# Mutating a nanobody against a nucleotidyl transferase domain protein

The target was a polymerase nucleotidyl transferase domain-containing protein from Gammaproteobacteria, possibly just one domain of it. Its site was mostly helical, with hydrophobic side chains lying among polar and charged ones. The binder was a nanobody, numbered here sequentially along the chain. Every structure and outcome below was computed, not measured.

Target sequence: MKTYFDSINDYIAPFLDEFWGRCQNKVALFVRGSAIAHGSKYAIKPLDIDILLFVHGDTESSSLISSEISKACRKAYPEIPSLDIKVVDCSIVNPEYMMSILLVSTTGKLLFGRNLALPICHFKEMQNELVRFSIDAAQSKLESVIKNTNPLIQKKRIPHLSKMILRIGGLMKIKEGFYTRSPSECALIMCELLPNLKESVSVILNSFNIETSEVVLFNSYIEVLRIIKCEIYYG

Starting nanobody: QVQLVETGGGLVQPGGSLRLSCTASGFTASYNYLTWYRQAPGKQRELVAVIVIKSGGSNYTDSVRGRFTISRDNTKNMVYLQMNSLKPEDTAVYYCNVDGGPSWGQGTQVTVSS

In silico complex, binder last:
């Protein structure tokens, strides 16, 4: 069965070829996520085409090129979802790099360069570091969301933050060889491992289908992050 | 553990103002948010205002936005809630909190009545 990415690759391949050719110190280019999912509820047209470029060192020059490529592709084919290109420095192994490797290893397809994908067993010893990284990222995002009063920006940022927080749960069974990004599966893992989160996690998960006020969500986010942080740092 | 003492409540007429104070002791650098909650009779406790410790960024429930202001004094471990243009619907016991955590004070009663 062809993926969504396979169905549009003839149109975007010249843009990806140009991107790869222009980038310096390049190591690998991947597509990942729902665009390459098979026979699932993700088989529908995605909102964006997620691309990861791994480079040695400087990410800024490739990030500028990525913006040009994404704009040119959108201009040529406005009916195709935008290319969302993230540039990752792989010269230092850190939690951000390892999160990127986890993502391409579980939901990625190599387009160019070296295959950096690893079996899930390589991440078992990193579970706590990946959880801590994700707690810190969600915490930083929550602080930014609380500060922002622009409702148009909040309309996009709040659902993204809800997913970020639930997805911390998806990292919590890596030692058992399991990883997921599905919000409902992440919520189940959280509730199984930390039953005192059940009410707050339910509020967050239901907010994707039930209109929920920002302040009710803020309360749930604060509680989830407090409890997980306490468990990881002190438990 | 954090210890919280709320003061400044009272009886006020609609349109009036009150300033609530909260003393927080046992506070550590690991905490991220200072908050005010309120609980009306027969209702669940609800978040009213939050302030981010590091940045001072703040947010409010819709029913008080523009009327209430949360602030803090780091030198005295004090959290304030300035309440203006008070309405009968604001009648509740008000509580401060840190990170939405399990430690609660006795609260301070606010009654808005003609």
């Amino acid at each position: 069965m062809k993926t969504y990415f396979d169905s549009i690759n003839d149109y975007i391949a010249p843009f990806l070829d140009e991107f790869w050719g222009r980038c310096q110190n390049k190591v690998a280019l991947f597509v990942r996520g729902s665009a390459i999912a098979h026979g699932s509820k993700y088989a529908i047209k995605p909102l964006d085409i997620d691309i990861l470029l791994f480079v040695h060192g400087d990410t800024e020059s490739s990030s500028l090129i990525s913006s040009e490529i994404s704009k040119a592709c959108r201009k040529a084919y406005p009916e195709i979802p935008s290319l969302d290109i993230k540039v990752v420095d792989c010269s230092i192994v850190n939690p951000e790099y390892m999160m990127s490797i986890l993502l391409v290893s579980t939901t990625g397809k190599l387009l160019f360069g070296r295959n950096l994908a690893l079996p899930i067993c390589h991440f078992k010893e990193m579970q706590n570091e990946l959880v801590r990284f994700s707690i810190d990222a969600a915490q930083s995002k929550l602080e930014s969301v609380i500060k922002n009063t622009n409702p148009l920006i909040q309309k996009k940022r709040i659902p993204h933050l809800s997913k970020m927080i639930l997805r911390i749960g998806g990292l919590m069974k890596i030692k058992e060889g399991f990883y997921t990004r599905s919000p409902s599966e992440c919520a189940l893992i959280m509730c199984e491992l930390l039953p005192n989160l059940k009410e707050s996690v339910s509020v967050i998960l239901n907010s994707f289908n039930i209109e929920t006020s920002e302040v009710v969500l803020f309360n749930s986010y604060i509680e989830v992050l407090r409890i997980i942080k306490c468990e990881i740092y002190y438990g | 553990q954090v210890q919280l003492v709320e003061t400044g409540g009272g009886l006020v007429q609609p349109g009036g103002s009150l300033r609530l104070s909260c003393t927080a002791s046992g506070f550590t650098a690991s905490y991220n948010y200072l908050t005010w909650y309120r609980q009306a009779p027969g209702k669940q406790r609800e978040l009213v205002a939050v302030i981010v410790i590091k940045s001072g960024g703040s947010n409010y429930t819709d029913s008080v936005r523009g009327r209430f202001t949360i602030s803090r004094d780091n030198t005295k471990n004090m959290v304030y809630l300035q309440m203006n243009s008070l309405k009968p619907e604001d009648t509740a016991v008000y509580y401060c909190n840190v990170d939405g955590g399990p430690s609660w004070g006795q609260g301070t009663q606010v009654t808005v009545s003609s």

In the starting model, the binder's Y33 lay against target L142, E143, I146 and I222 and hydrogen-bonded to Q139, which the binder's N32 also touched. In CDR2, V50, V52 and N59 gathered around target I146, with N59 bonding to its backbone and reaching F218. From the framework, Y37 hydrogen-bonded to target N219, while L47 and T61 rested on V215.

Each step mutated the reference, meaning the best design up to that point. Mutations always refer to the binder.

## Step 1: Y33F

Carrying Y33F, the binder was predicted to bind about as well as the reference. Removing the hydroxyl from this CDR1 residue cost the hydrogen bond to target Q139, but the ring still met Q139, L142, E143, I146 and I222. This suggested that the ring mattered more than the bond. The reference kept its tyrosine.

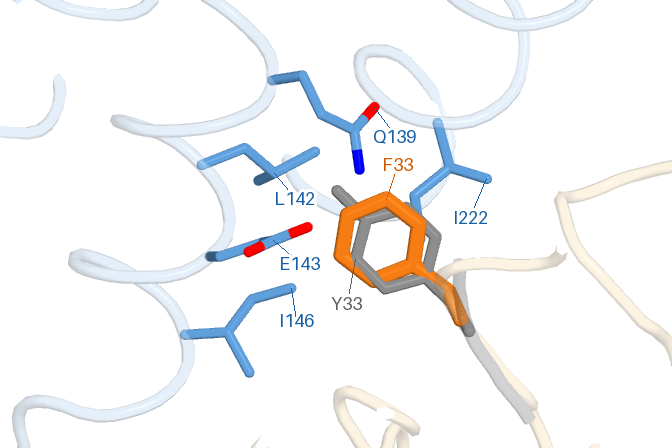
Y33F beside target Q139, L142, E143, I146 and I222, with the old side chain gray, the new one orange and the target's residues blue. In every panel, a dashed line is a polar contact in that particular model; the text follows the consensus of the predictions, so the two can differ.

## Step 2: V52H

The takeaway for V52H was that predicted binding deteriorated sharply. In CDR2, valine had fitted against target E143 and I146, whereas the histidine variant could not be placed reliably. A larger, polar ring was probably a poor match for the aliphatic I146. The mutation was dropped.

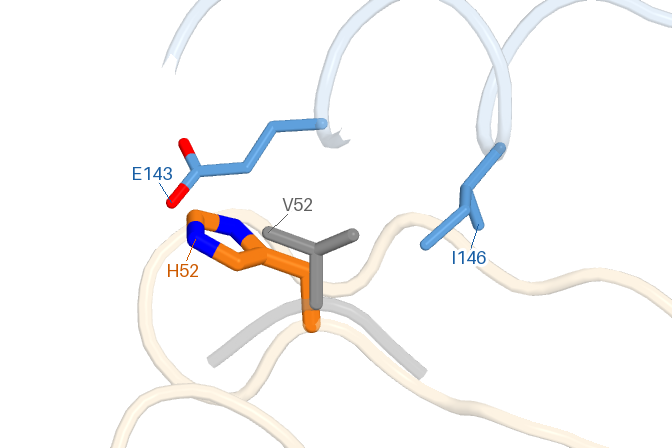
V52H laid onto the reference's pose, near target E143 and I146.

## Step 3: Y33F and G101L

With Y33F and G101L in the binder, the computed verdict was weaker binding. F33 again kept the ring contacts without the hydrogen bond. In CDR3, G101 had only grazed target R226, and leucine now leaned against it. Since Y33F alone had been neutral, leucine was the likelier cause, although its added contact did not explain the loss. Neither mutation was kept.

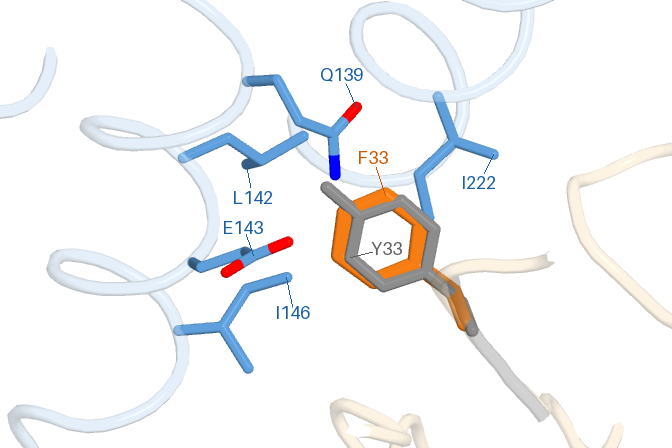
Y33F with target Q139, L142, E143, I146 and I222.

## Step 4: V50T

Carrying V50T, the binder was expected to bind far less well than the reference. V50 in CDR2 had rested on target I146, and with threonine the model found no dependable placement. The two side chains are nearly the same shape, so the likely problem was a hydroxyl replacing a methyl at a hydrophobic contact. Valine stayed.

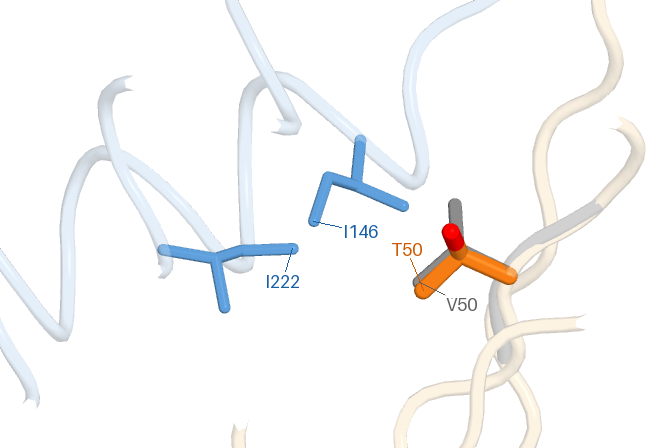
V50T laid onto the reference's pose, near target I146 and I222.

## Step 5: N32L

For N32L, the takeaway was a steep fall in predicted binding. The CDR1 asparagine had touched target Q139, while the leucine variant's position on the target was uncertain. Leucine's side chain cannot hydrogen-bond, which may have suited this polar spot badly. The reference was unchanged.

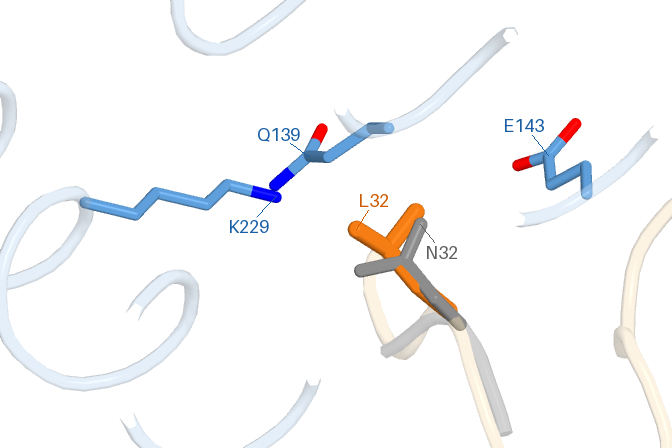
N32L near target Q139, E143 and K229.

## Step 6: G100A

The modelled verdict on G100A was improved binding. Glycine at this CDR3 position had only brushed target I222 and R226. Alanine settled against I222 and E223, and the backbones of both A100 and its neighbour D99 gained hydrogen bonds to target R226. The added methyl probably filled a small gap, and may also have steadied the loop, because alanine allows fewer backbone conformations than glycine. This variant became the reference.

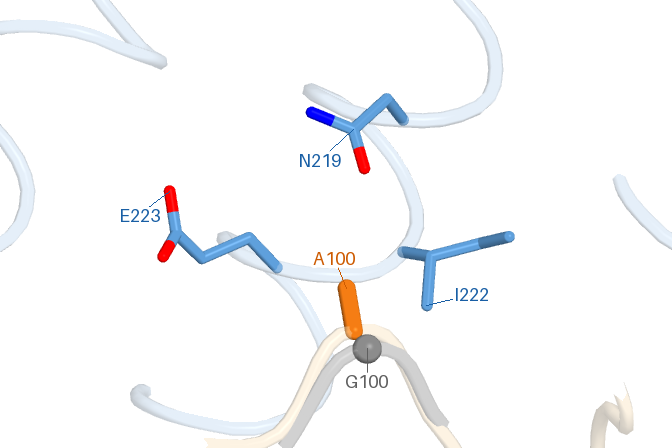
G100A beside target N219, I222 and E223.

## Step 7: V50F

Carrying V50F, the binder was heavily impaired in predicted binding. Valine's contact with target I146 gave way to a complex that could not be modelled with confidence. Phenylalanine is hydrophobic but much bulkier, so, taken with V50T, the result suggested that this position needed both a small size and a nonpolar surface. It was discarded.

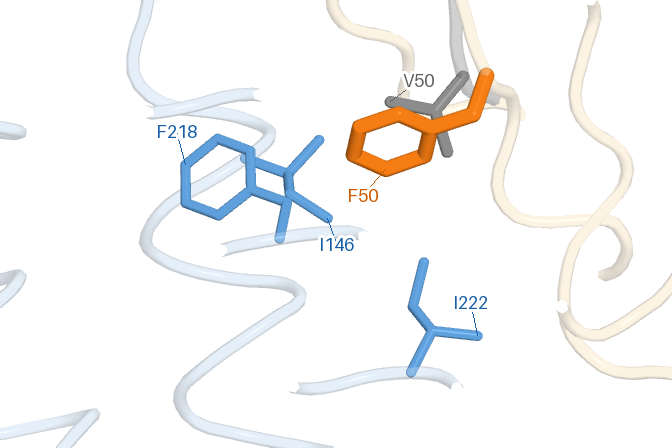
V50F near target I146, F218 and I222.

## Step 8: N32D and Y33F

The takeaway for N32D with Y33F was that computed binding improved. Where asparagine had simply touched target Q139, aspartate also hydrogen-bonded to it and formed a salt bridge with target K229. That apparently outweighed the like charge of target E143 nearby. F33 made its usual ring contacts and lacked the tyrosine's hydrogen bond.

Y33F had been neutral alone, albeit before G100A, so the aspartate was the more probable source of the gain. Both mutations entered the reference.

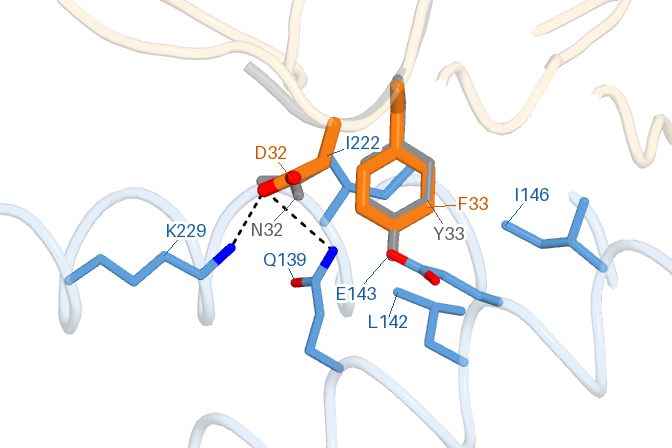
N32D and Y33F with target Q139, L142, E143, I146, I222 and K229.

## Step 9: F33H, N59G and D99G

With F33H, N59G and D99G, the verdict was much weaker predicted binding, and no trustworthy complex emerged. Histidine put a polar ring where F33 had met target L142, I146 and I222. Glycine removed the N59 side chain from target I146 and F218, and a second glycine may have loosened CDR3 where D99 held R226. Any of these could have been responsible, and none was kept.

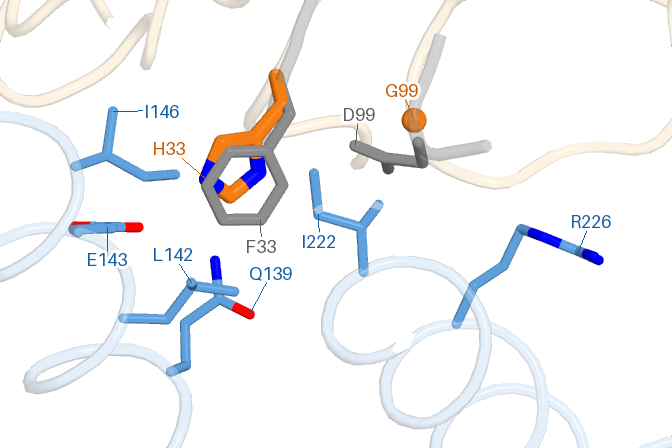
F33H and D99G laid onto the reference's pose, near target Q139, L142, I146, I222 and R226.

## Step 10: V50I and D99W

Carrying V50I and D99W, the binder was predicted to fall far below the reference in binding. It could not be positioned reliably, leaving the earlier contacts of V50 with target I146 and of D99 with R226 unconfirmed. Isoleucine added bulk at an apparently tight spot, and tryptophan replaced a small acid beside an arginine with a large neutral ring. Their effects could not be separated, and both were dropped.

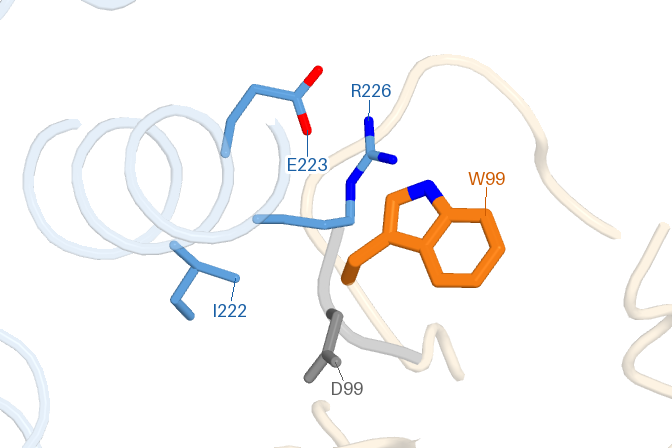
D99W near target I222, E223 and R226.

## Step 11: S58G and P102L

For S58G with P102L, the takeaway was a decline in expected binding. S58 in CDR2 had skimmed target I146, K147 and T149, and glycine skimmed only I146. In CDR3, position 102 had marginal contact with target R226 as either proline or leucine.

Further away, the binder's Y37 no longer pressed against target N219 and T61 left V215, while L47 picked up V216. Adding a glycine and removing a proline can both increase flexibility, which may have shifted how the framework sat. The reference stood.

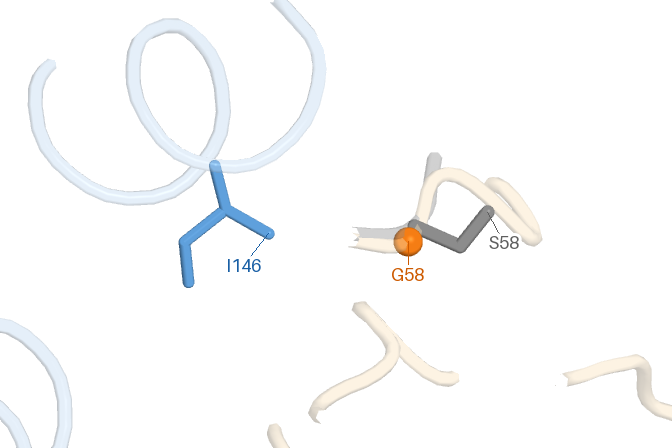
S58G beside target I146.

## Step 12: D32F and G57V

The computed verdict on D32F with G57V was greatly worsened binding. F32 still touched target Q139 but lost the hydrogen bond to it and the salt bridge to K229. In CDR2, V57 pressed on target I146 and K147, which glycine had hardly reached.

The binder's S55 gained a hydrogen bond to target E143, and D99 formed a salt bridge with K229. However, F33 lost touch with target Q139 and E143, and V52 with I146. The new contacts seemed to come at the expense of more valuable central ones, though neither mutation could be singled out. Both were set aside.

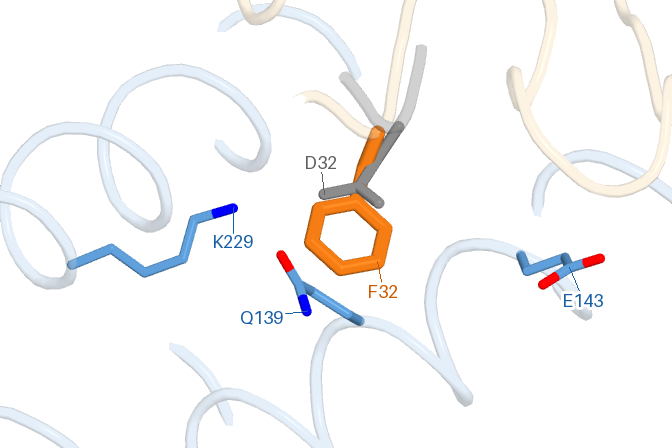
D32F near target Q139, E143 and K229.

## Step 13: D32M, F33T and D99Y

Carrying D32M, F33T and D99Y, the binder was severely impaired in modelled binding, with no convincing placement. Methionine lacked the charge that had paired with target K229, threonine was probably too small to span L142, I146 and I222, and tyrosine put a bulky neutral ring beside R226. Their separate costs were unknown, and the reference was retained.

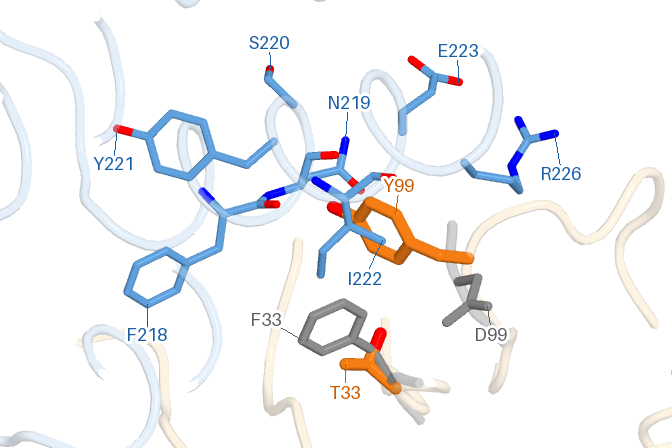
F33T and D99Y laid onto the reference's pose, near target F218, N219, I222, E223 and R226.

## Step 14: V50T and D99S

The takeaway for V50T with D99S was a large loss of predicted binding. The reference had held V50 against target I146 and D99 against R226, but the variant's binding mode was unresolved. V50T had already been very damaging alone, so little could be learned about serine at position 99. Neither was carried forward.

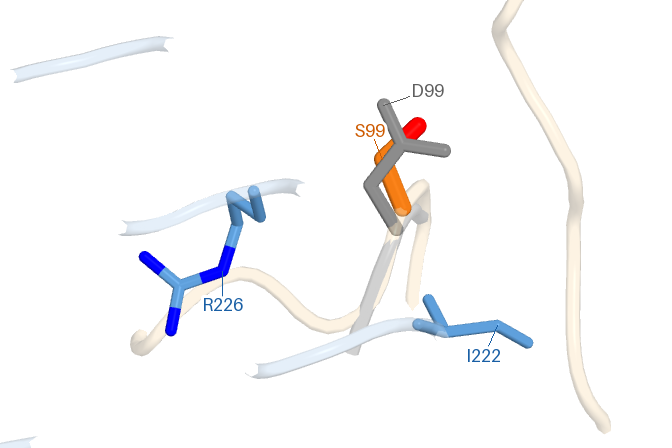
D99S laid onto the reference's pose, near target I222 and R226.

## Step 15: T28I, I53V and G101Q

With T28I, I53V and G101Q, the verdict was improved predicted binding. Position 28 in CDR1 and position 53 in CDR2 had no consistent target contact before or after. Q101 lay against target R226, which glycine had only grazed.

Leucine had also reached R226 in step 3, so contact alone was not enough, and a polar amide may be a better neighbour for arginine. Still, the other mutations could have helped by shaping their loops, so glutamine could not take sole credit. All three entered the reference.

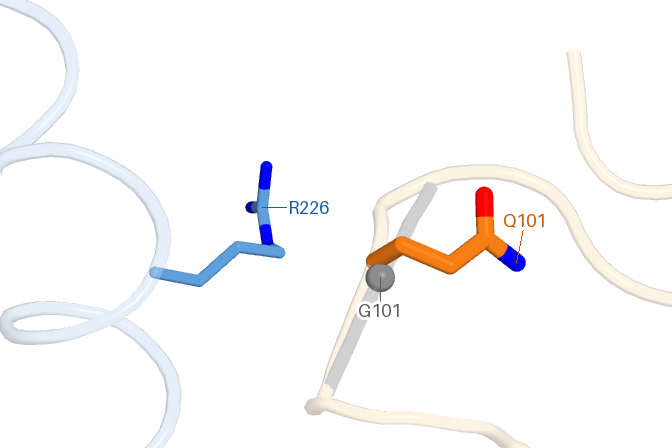
G101Q beside target R226.

## The resulting design

The best design overall combined T28I, N32D, Y33F, I53V, G100A and G101Q. It was predicted to bind far better than the starting nanobody, and its interface was modelled with confidence. That model also showed a salt bridge between the binder's unmutated K54 and target E143.

Final nanobody: QVQLVETGGGLVQPGGSLRLSCTASGFIASYDFLTWYRQAPGKQRELVAVIVVKSGGSNYTDSVRGRFTISRDNTKNMVYLQMNSLKPEDTAVYYCNVDAQPSWGQGTQVTVSS

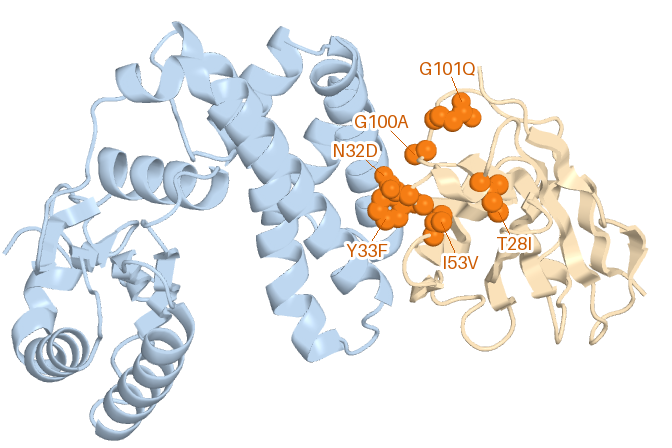
The whole final complex, with the target pale blue, the binder pale orange and the side chains that differ from the start as orange spheres.

## What this target wants from a binder

The predictions favored a snug hydrophobic center around target I146, L142 and I222, with an aromatic ring at binder position 33, either phenylalanine or tyrosine, and valines at 50 and 52. The binder's N59 and framework residues Y37, L47 and T61 supported this center, although none was tested alone.

Around it, the predictions favored aspartate at binder position 32 for target Q139 and K229, and alanine at 100 against I222 and E223. Target R226 was held by the backbones of D99 and A100, with glutamine a plausible partner at 101. Aspartate was the safest choice at 99, though its replacements all came with other mutations.

The predictions argued against polarity or bulk at binder position 50, histidine at 52, hydrophobic side chains at 32 and probably leucine at 101. They also warned against gaining contacts at the edge while losing those at the center.